Side chains at the interface of a minibinder and a DUF427 protein

A histidine sits in a strand of the target, a DUF427 domain-containing protein from Actinomycetota, and offers its backbone for hydrogen bonding to a 71-residue minibinder. Every structure here, and every gain, loss or tie in binding, is estimated by computation rather than measured.

Target sequence: MYVSSQIEIEATKRRVTVRIGNTTIAESTRAQRMTEGDLPVRHYLPSEDVMMEMLEPSETITHCPYKGDARYWNVTVEGSEFKDMVWSYSTPLEEVSAIAGLLCFYDERVSLEVGE

Starting binder: GGGSENSYYNPWFVRLYYGSKIFDTYIYFYKKKLSLSEAKELVRLLFPMADYAFVENVKDKKLKEEFEVKR

Backbone model:
């Protein structure tokens, strides 16, 4: 039997800044911070705080039984494309509705800083 | 979304191992089938912190493999 993940979501007013190299692609004081079992902590940011012009939709979709379908975007910075760098759940399951439409980045592939 | 977003055409079942914990998911594309090699590459990209993964094509169960993700 598959054991369900424990998901906790907490709004934070700390400034989250996301960079690839020297380019800032997102900066927000309105993140939703998610902890989910042993998975990496993730910060979900409103699209209004993301440089959306650097993002192109990907054909990649994943399905999580506890969150729903995630859609992905590629990011292009100074001519370099980073595949499936960003994801979002547009219609998540009710338990995680706080992250609906918010964008999340792989901390291990970007420079993500959390400040005051 | 249209009907194709809900059909899971040619999805790959993915079982991910994070230490003693297991997380199951599916990956797919709207417009193309992924080969076994492409599914493995995508798993490494999307779930880089998993220790091991198992992938299996939903429509062709002969297409399956267990492999190390994090090295």
């Amino acid at each position: 039997m598959y054991v369900s993940s424990q998901i906790e979501i907490e709004a934070t007013k700390r400034r989250v800044t996301v960079r690839i190299g020297n380019t800032t692609i997102a900066e927000s004081t309105r993140a939703q911070r998610m902890t989910e079992g042993d998975l990496p902590v993730r910060h979900y940011l409103p699209s209004e705080d993301v440089m959306m012009e650097m993002l192109e939709p990907s054909e990649t979709i994943t399905h999580c039984p506890y969150k729903g379908d995630a859609r992905y975007w590629n990011v292009t910075v100074e001519g370099s494309e980073f595949k499936d760098m960003v994801w979002s759940y547009s219609t998540p399951l009710e338990e995680v509705s706080a992250i609906a439409g918010l964008l999340c980045f792989y901390d291990e592939r970007v420079s993500l800083e959390v400040g005051e | 979304g249209g009907g194709s977003e809900n059909s899971y055409y040619n999805p790959w079942f993915v079982r991910l191992y994070y230490g003693s914990k297991i997380f199951d998911t599916y990956i797919y594309f709207y417009k193309k089938k992924l080969s076994l090699s492409e599914a493995k590459e995508l798993v490494r990209l999307l779930f880089p912190m998993a220790d091991y993964a198992f992938v299996e094509n939903v429509k062709d169960k002969k297409l399956k493999e267990e492999f190390e993700v994090k090295r």

That histidine is H63. The binder's second strand pairs with the target's strand, backbone to backbone, with binder Y26 bonding to H63 and binder Y28 to I61. Binder Y18 rests against target L39, while L45 and L46 of the binder's first helix cover a patch around target D84. This design is the first running best.

Is the binder mutation F23I tolerated without loss of affinity? Yes, predicted affinity is about unchanged. In the binder's second strand, F23 lies against target C64, whereas isoleucine gives up that contact and only grazes target L39. The ring's contact with C64 therefore seems dispensable. The candidate offers no advantage, so the running best keeps F23.

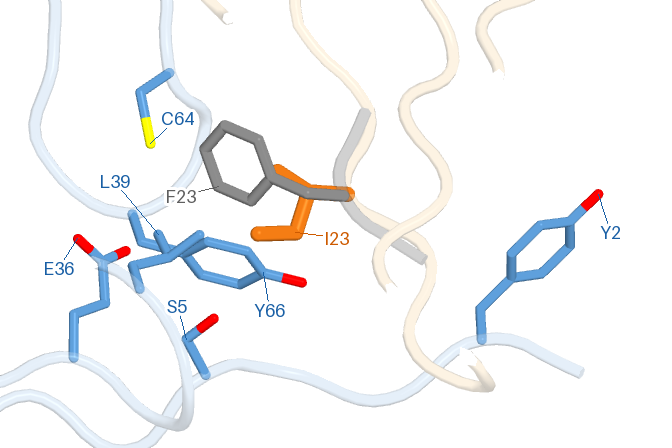
F23I, with the old side chain in gray, the new one in orange and target residues, including L39 and C64, in blue. Here and below, any dashes link polar atoms that lie close in one sampled model; some don't hold up in repeat predictions, and the text doesn't count them.

Does the D24L candidate improve binding to the target? No, it is predicted to be a large regression and is set aside. Binder D24, in the second strand, only brushes target H63 and P65, yet with leucine there the complex cannot be modelled reliably. Such faint contacts do not explain the loss. Aspartate may help the binder hold its local shape, though that is an inference.

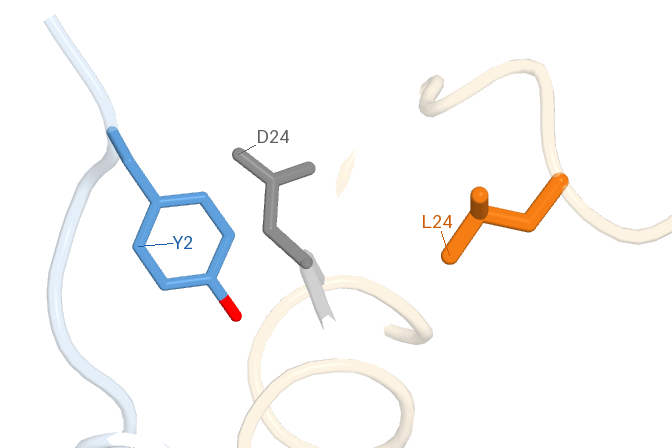
D24L overlaid on the earlier design's pose, near target Y2.

How is binding affected by K21F, F23H and K32Y together? Predicted binding improves greatly, and this candidate becomes the running best. In the second strand, binder K21 hardly reaches target D38, but F21 lies across the target loop of G37, D38 and L39. Binder position 23 trades target C64 for L39, and loop position 32 has no lasting target contact before or after. Elsewhere, binder Y30 gains a backbone hydrogen bond with target E59, while binder K31 loses its contact with E59 and binder L45 its contact with target R109.

An aromatic ring can cover the exposed backbone around a glycine and meet a neighbouring leucine, which makes F21 a plausible contributor. With the mutations arriving together, however, none can take the credit alone.

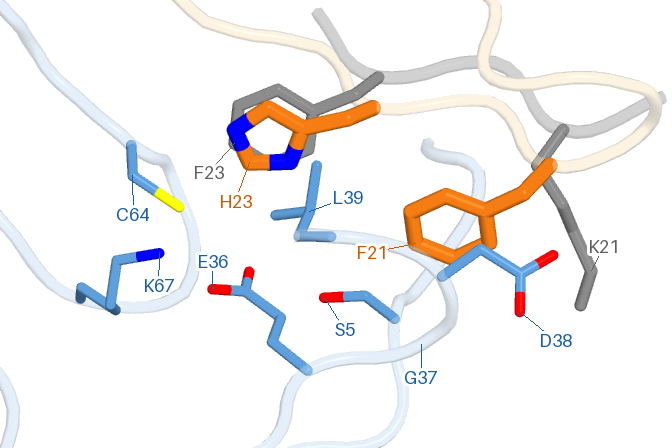
K21F and F23H beside target G37, D38, L39 and C64.

Would dropping P48E from the panel mean missing a better binder? No, predicted binding falls steeply, and proline stays. Binder P48, in the loop after the first helix, rests against target E108 in the running best, and the glutamate candidate has no dependable placement. It brings a negative charge toward an acidic residue and removes proline's restraint on the loop, and either could account for the decline.

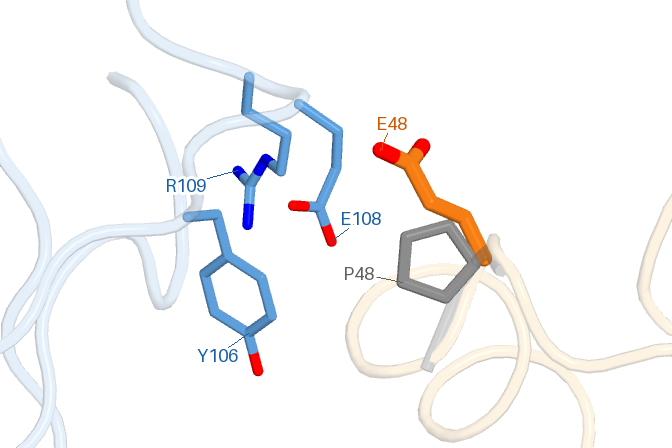
P48E overlaid on the earlier pose, with target Y106, E108 and R109.

What does Y26N do to the thermodynamic favourability of binding? The computed favourability drops sharply, so the mutation is not kept. Binder Y26 both pairs with the backbone of target H63 and packs against that residue, while the N26 candidate yields no trustworthy complex. Asparagine could in principle make the same backbone bond. The likelier losses are the broad aromatic surface and tyrosine's greater preference for strands.

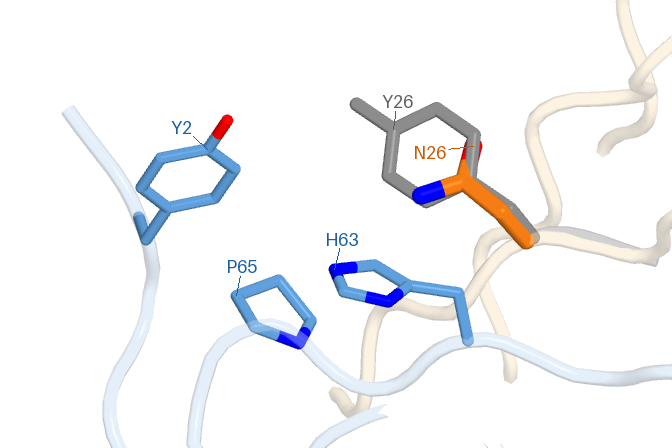
Y26N overlaid on the earlier pose, near target H63 and P65.

Can the binder take Y18T without losing affinity? No, much of its predicted affinity is lost, and Y18 remains. This tyrosine reaches from the binder's first strand to target L39, which binder F21 and H23 also touch. With threonine, the binder's position becomes uncertain. A short side chain probably cannot span the gap, leaving the cluster around that leucine incomplete.

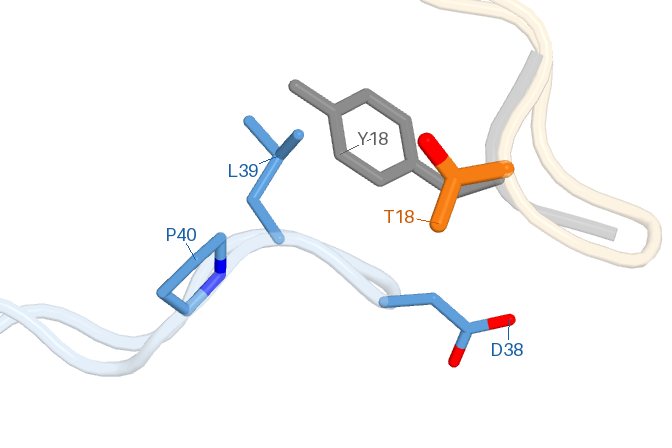
Y18T overlaid on the earlier pose, with target D38, L39 and P40.

Is the candidate carrying F21A, F29V and Y30L an improvement? No, it is predicted to bind far worse, and the running best stands. Beforehand, binder F21 covers target G37 through L39, binder F29 lies against target E59 and T60, and binder Y30 hydrogen-bonds to target E59 while touching I61. Afterward, no convincing bound arrangement emerges. Removing rings at both ends of the second strand plausibly costs too much contact surface, but the individual effects cannot be separated.

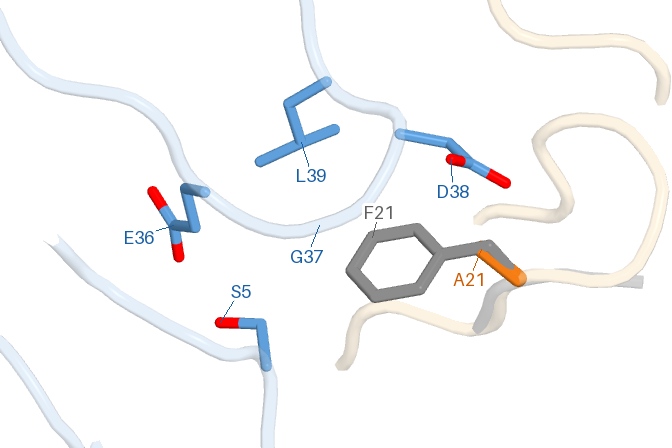
F21A overlaid on the earlier pose, beside target G37, D38 and L39.

How does binding respond to T25V? Very badly in the prediction, so threonine is retained. Binder T25, in the second strand, hydrogen-bonds to the backbone of target H63, and the valine candidate cannot be placed with confidence. Valine is close to threonine in size and branching but has a methyl in place of the hydroxyl. That close match points to the hydroxyl and its hydrogen bond as the important feature.

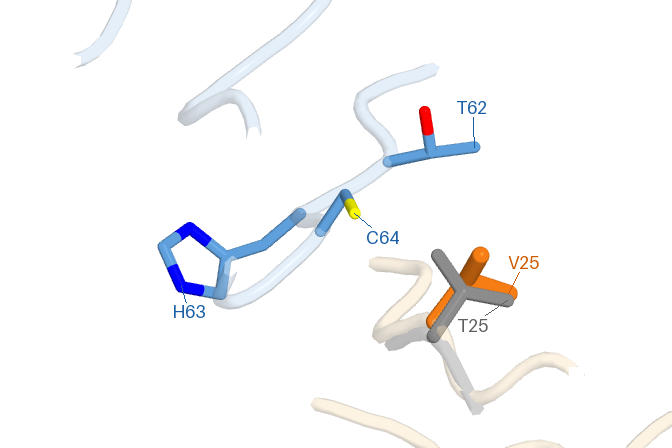
T25V overlaid on the earlier pose, with target T62, H63 and C64.

If the candidate with F21K, I27V and L42R were left out, would a better binder be missed? No, it is expected to bind far more weakly and is not carried forward. In the running best, binder F21 covers the target loop around D38, I27 in the binder's second strand meets target T62, and L42 in its first helix meets target T60. The mutated binder has no reliable docked position. Two hydrophobic side chains become charged and another shrinks, which could disturb both the interface and the binder's own packing, though no single mutation can be blamed.

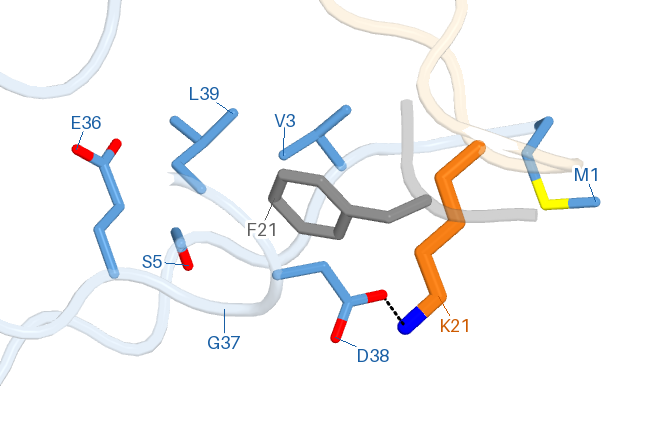
F21K with target E36, G37, D38 and L39.

How is the thermodynamic favourability of binding affected by F29N? It is predicted to rise, and this candidate becomes the running best. At the end of the binder's second strand, F29 touches target E59 and T60, whereas N29 keeps only E59. Its neighbours, binder Y30 and K31, both gain packing against E59. A smaller, polar side chain may suit this polar patch and let the following loop settle closer.

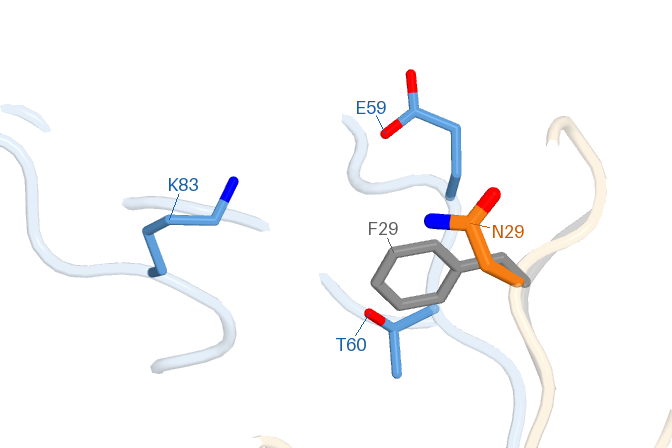
F29N near target E59, T60 and K83.

Are Y28E, Y30R and K31R tolerated together without loss of affinity? No, modelled affinity falls a long way, and none is kept. Binder Y28 and Y30 pair with the backbones of target I61 and E59 respectively, and both lean on I61, while binder Y30 and K31 touch E59. The candidate gives no credible complex. Charged replacements for the tyrosines probably cover the hydrophobic isoleucine poorly, and binder E28 might also repel target E59, but each mutation's share is unknown.

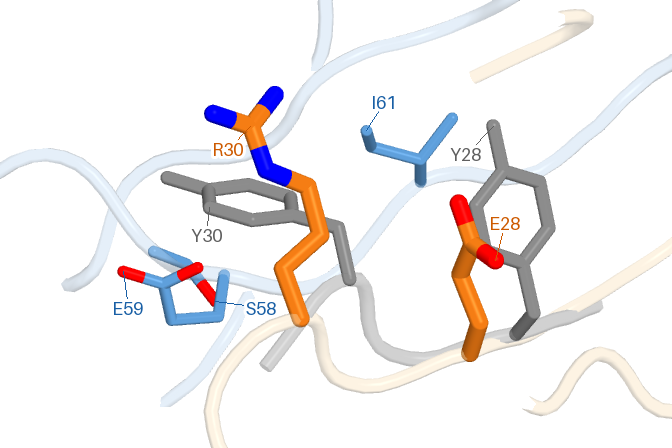
Y30R and Y28E beside target S58, E59 and I61.

Does combining Y18F, Y26N and L42H improve binding? No, the prediction is a severe regression, and the running best is unchanged. Binder Y18, Y26 and L42 contact target L39, H63 and T60 respectively, and after the mutations the binding mode is unresolved. Y26N was already very damaging alone and may be enough to explain this result. The candidate therefore says little about whether Y18F or L42H would be tolerated separately.

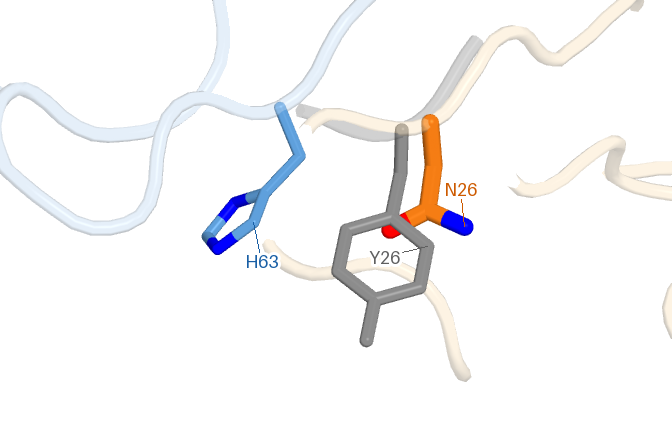
Y26N next to target H63.

How is binding affected by M49S? Hardly at all, as computed, so the running best keeps methionine. Binder M49, in the loop after the first helix, only skims target P40 and E108, whereas serine forms a hydrogen bond to E108. A new hydrogen bond need not be a net gain, perhaps because both partners give up bonds to water to make it.

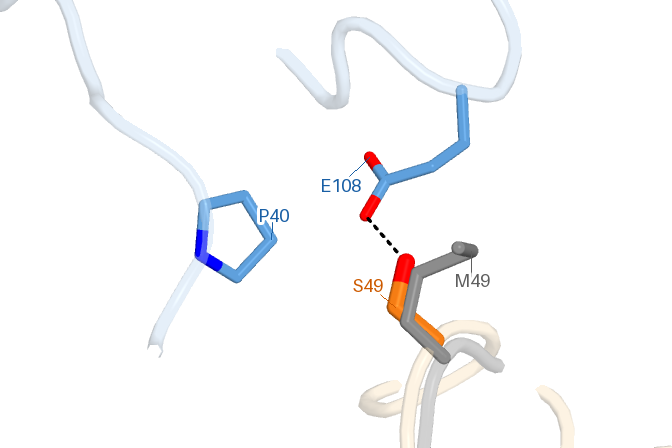
M49S with target P40 and E108.

Would leaving N29H off the panel mean overlooking a better binder? No, it is predicted to bind about the same, and N29 stays. Binder N29 touches target E59, while histidine also packs against target T60 and hydrogen-bonds to it, with no evident benefit. Since histidine matches asparagine, which outranks phenylalanine, polarity may matter more at this position than small size or added contact.

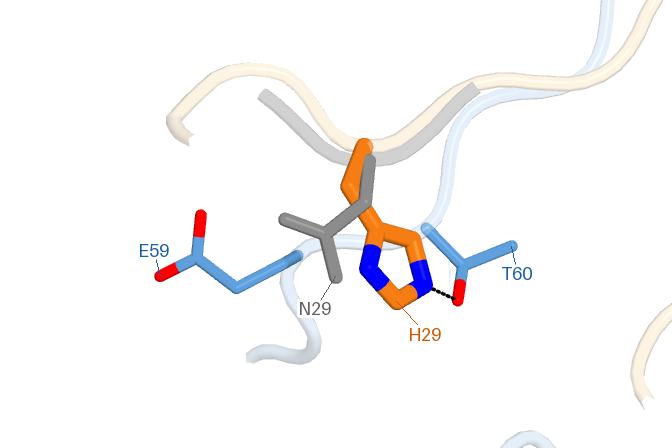
N29H beside target E59 and T60.

What happens to the thermodynamic favourability of binding with Y30F? It goes down in the prediction, so tyrosine is kept. In the loop after the second strand, binder F30 preserves the backbone hydrogen bond to target E59 and the packing against E59 and I61. The contacts thus leave the decline unexplained. The missing hydroxyl may simply suit these partly polar surroundings better than a bare ring does.

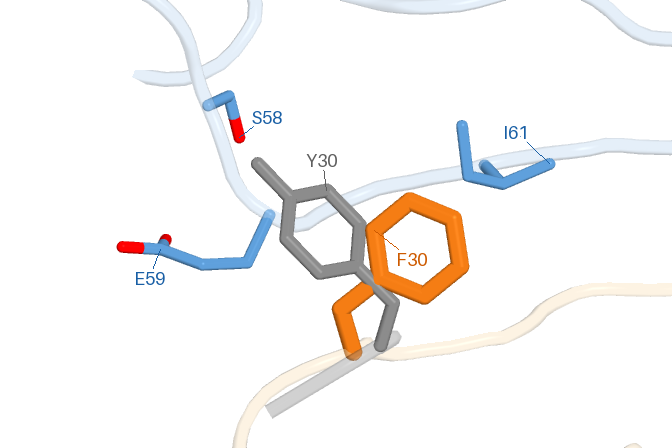
Y30F with target S58, E59 and I61.

Is Y32K tolerated without loss of affinity? Yes, predicted affinity even improves, making this candidate the running best. Neither tyrosine nor lysine at this binder loop position keeps steady contact with the target, although binder M49 now settles against target E108. The effect is presumably indirect, perhaps because lysine suits an exposed loop or complements the target's acidic surface from a distance. This mutation restores the starting residue, suggesting that the earlier combined gain came from K21F, F23H or both.

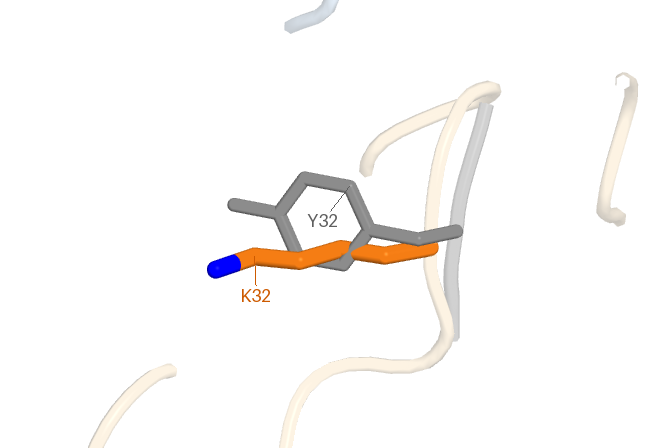
Y32K, with no target residue close enough to be drawn.

The best design overall carries K21F, F23H and F29N relative to the start. It is predicted to bind far better than the starting binder, and its interface is modelled with confidence.

Final binder: GGGSENSYYNPWFVRLYYGSFIHDTYIYNYKKKLSLSEAKELVRLLFPMADYAFVENVKDKKLKEEFEVKR

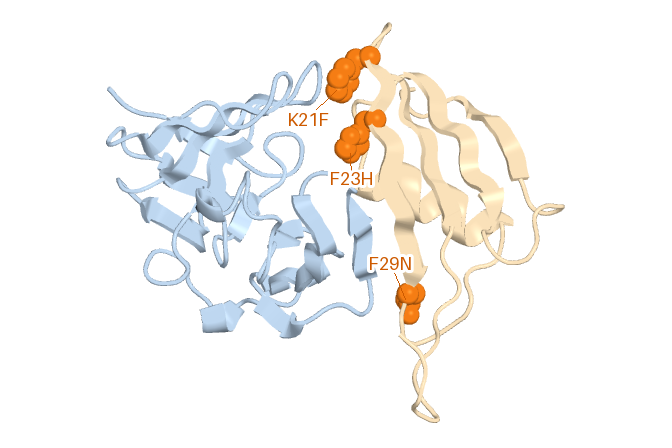
The whole final complex, with the target in pale blue, the binder in pale orange and side chains that differ from the start as orange spheres.

What does this target want from a binder? The predictions favour backbone pairing with target H63, I61 and E59 through binder positions 26, 28 and 30. Tyrosine serves at all three, with single mutations supporting it at 26 and 30, and a threonine hydroxyl at 25 adds a bond to the H63 backbone. Around target L39, they favour a cluster of rings from binder Y18, F21 and H23, although position 23 allows some variety. They also prefer a polar residue at binder position 29 and lysine over tyrosine at 32, while 49 accepts methionine or serine. Binder I27, L42, L45 and L46 supply hydrophobic packing in the model, but none is tested alone.

The predictions argue against shortening binder Y18 or Y26, removing the hydroxyl from T25 or Y30, replacing D24 with leucine, or exchanging P48 for an acid beside target E108. They also disfavour stripping away several aromatic or hydrophobic contacts at once, whether for smaller side chains or for charged ones.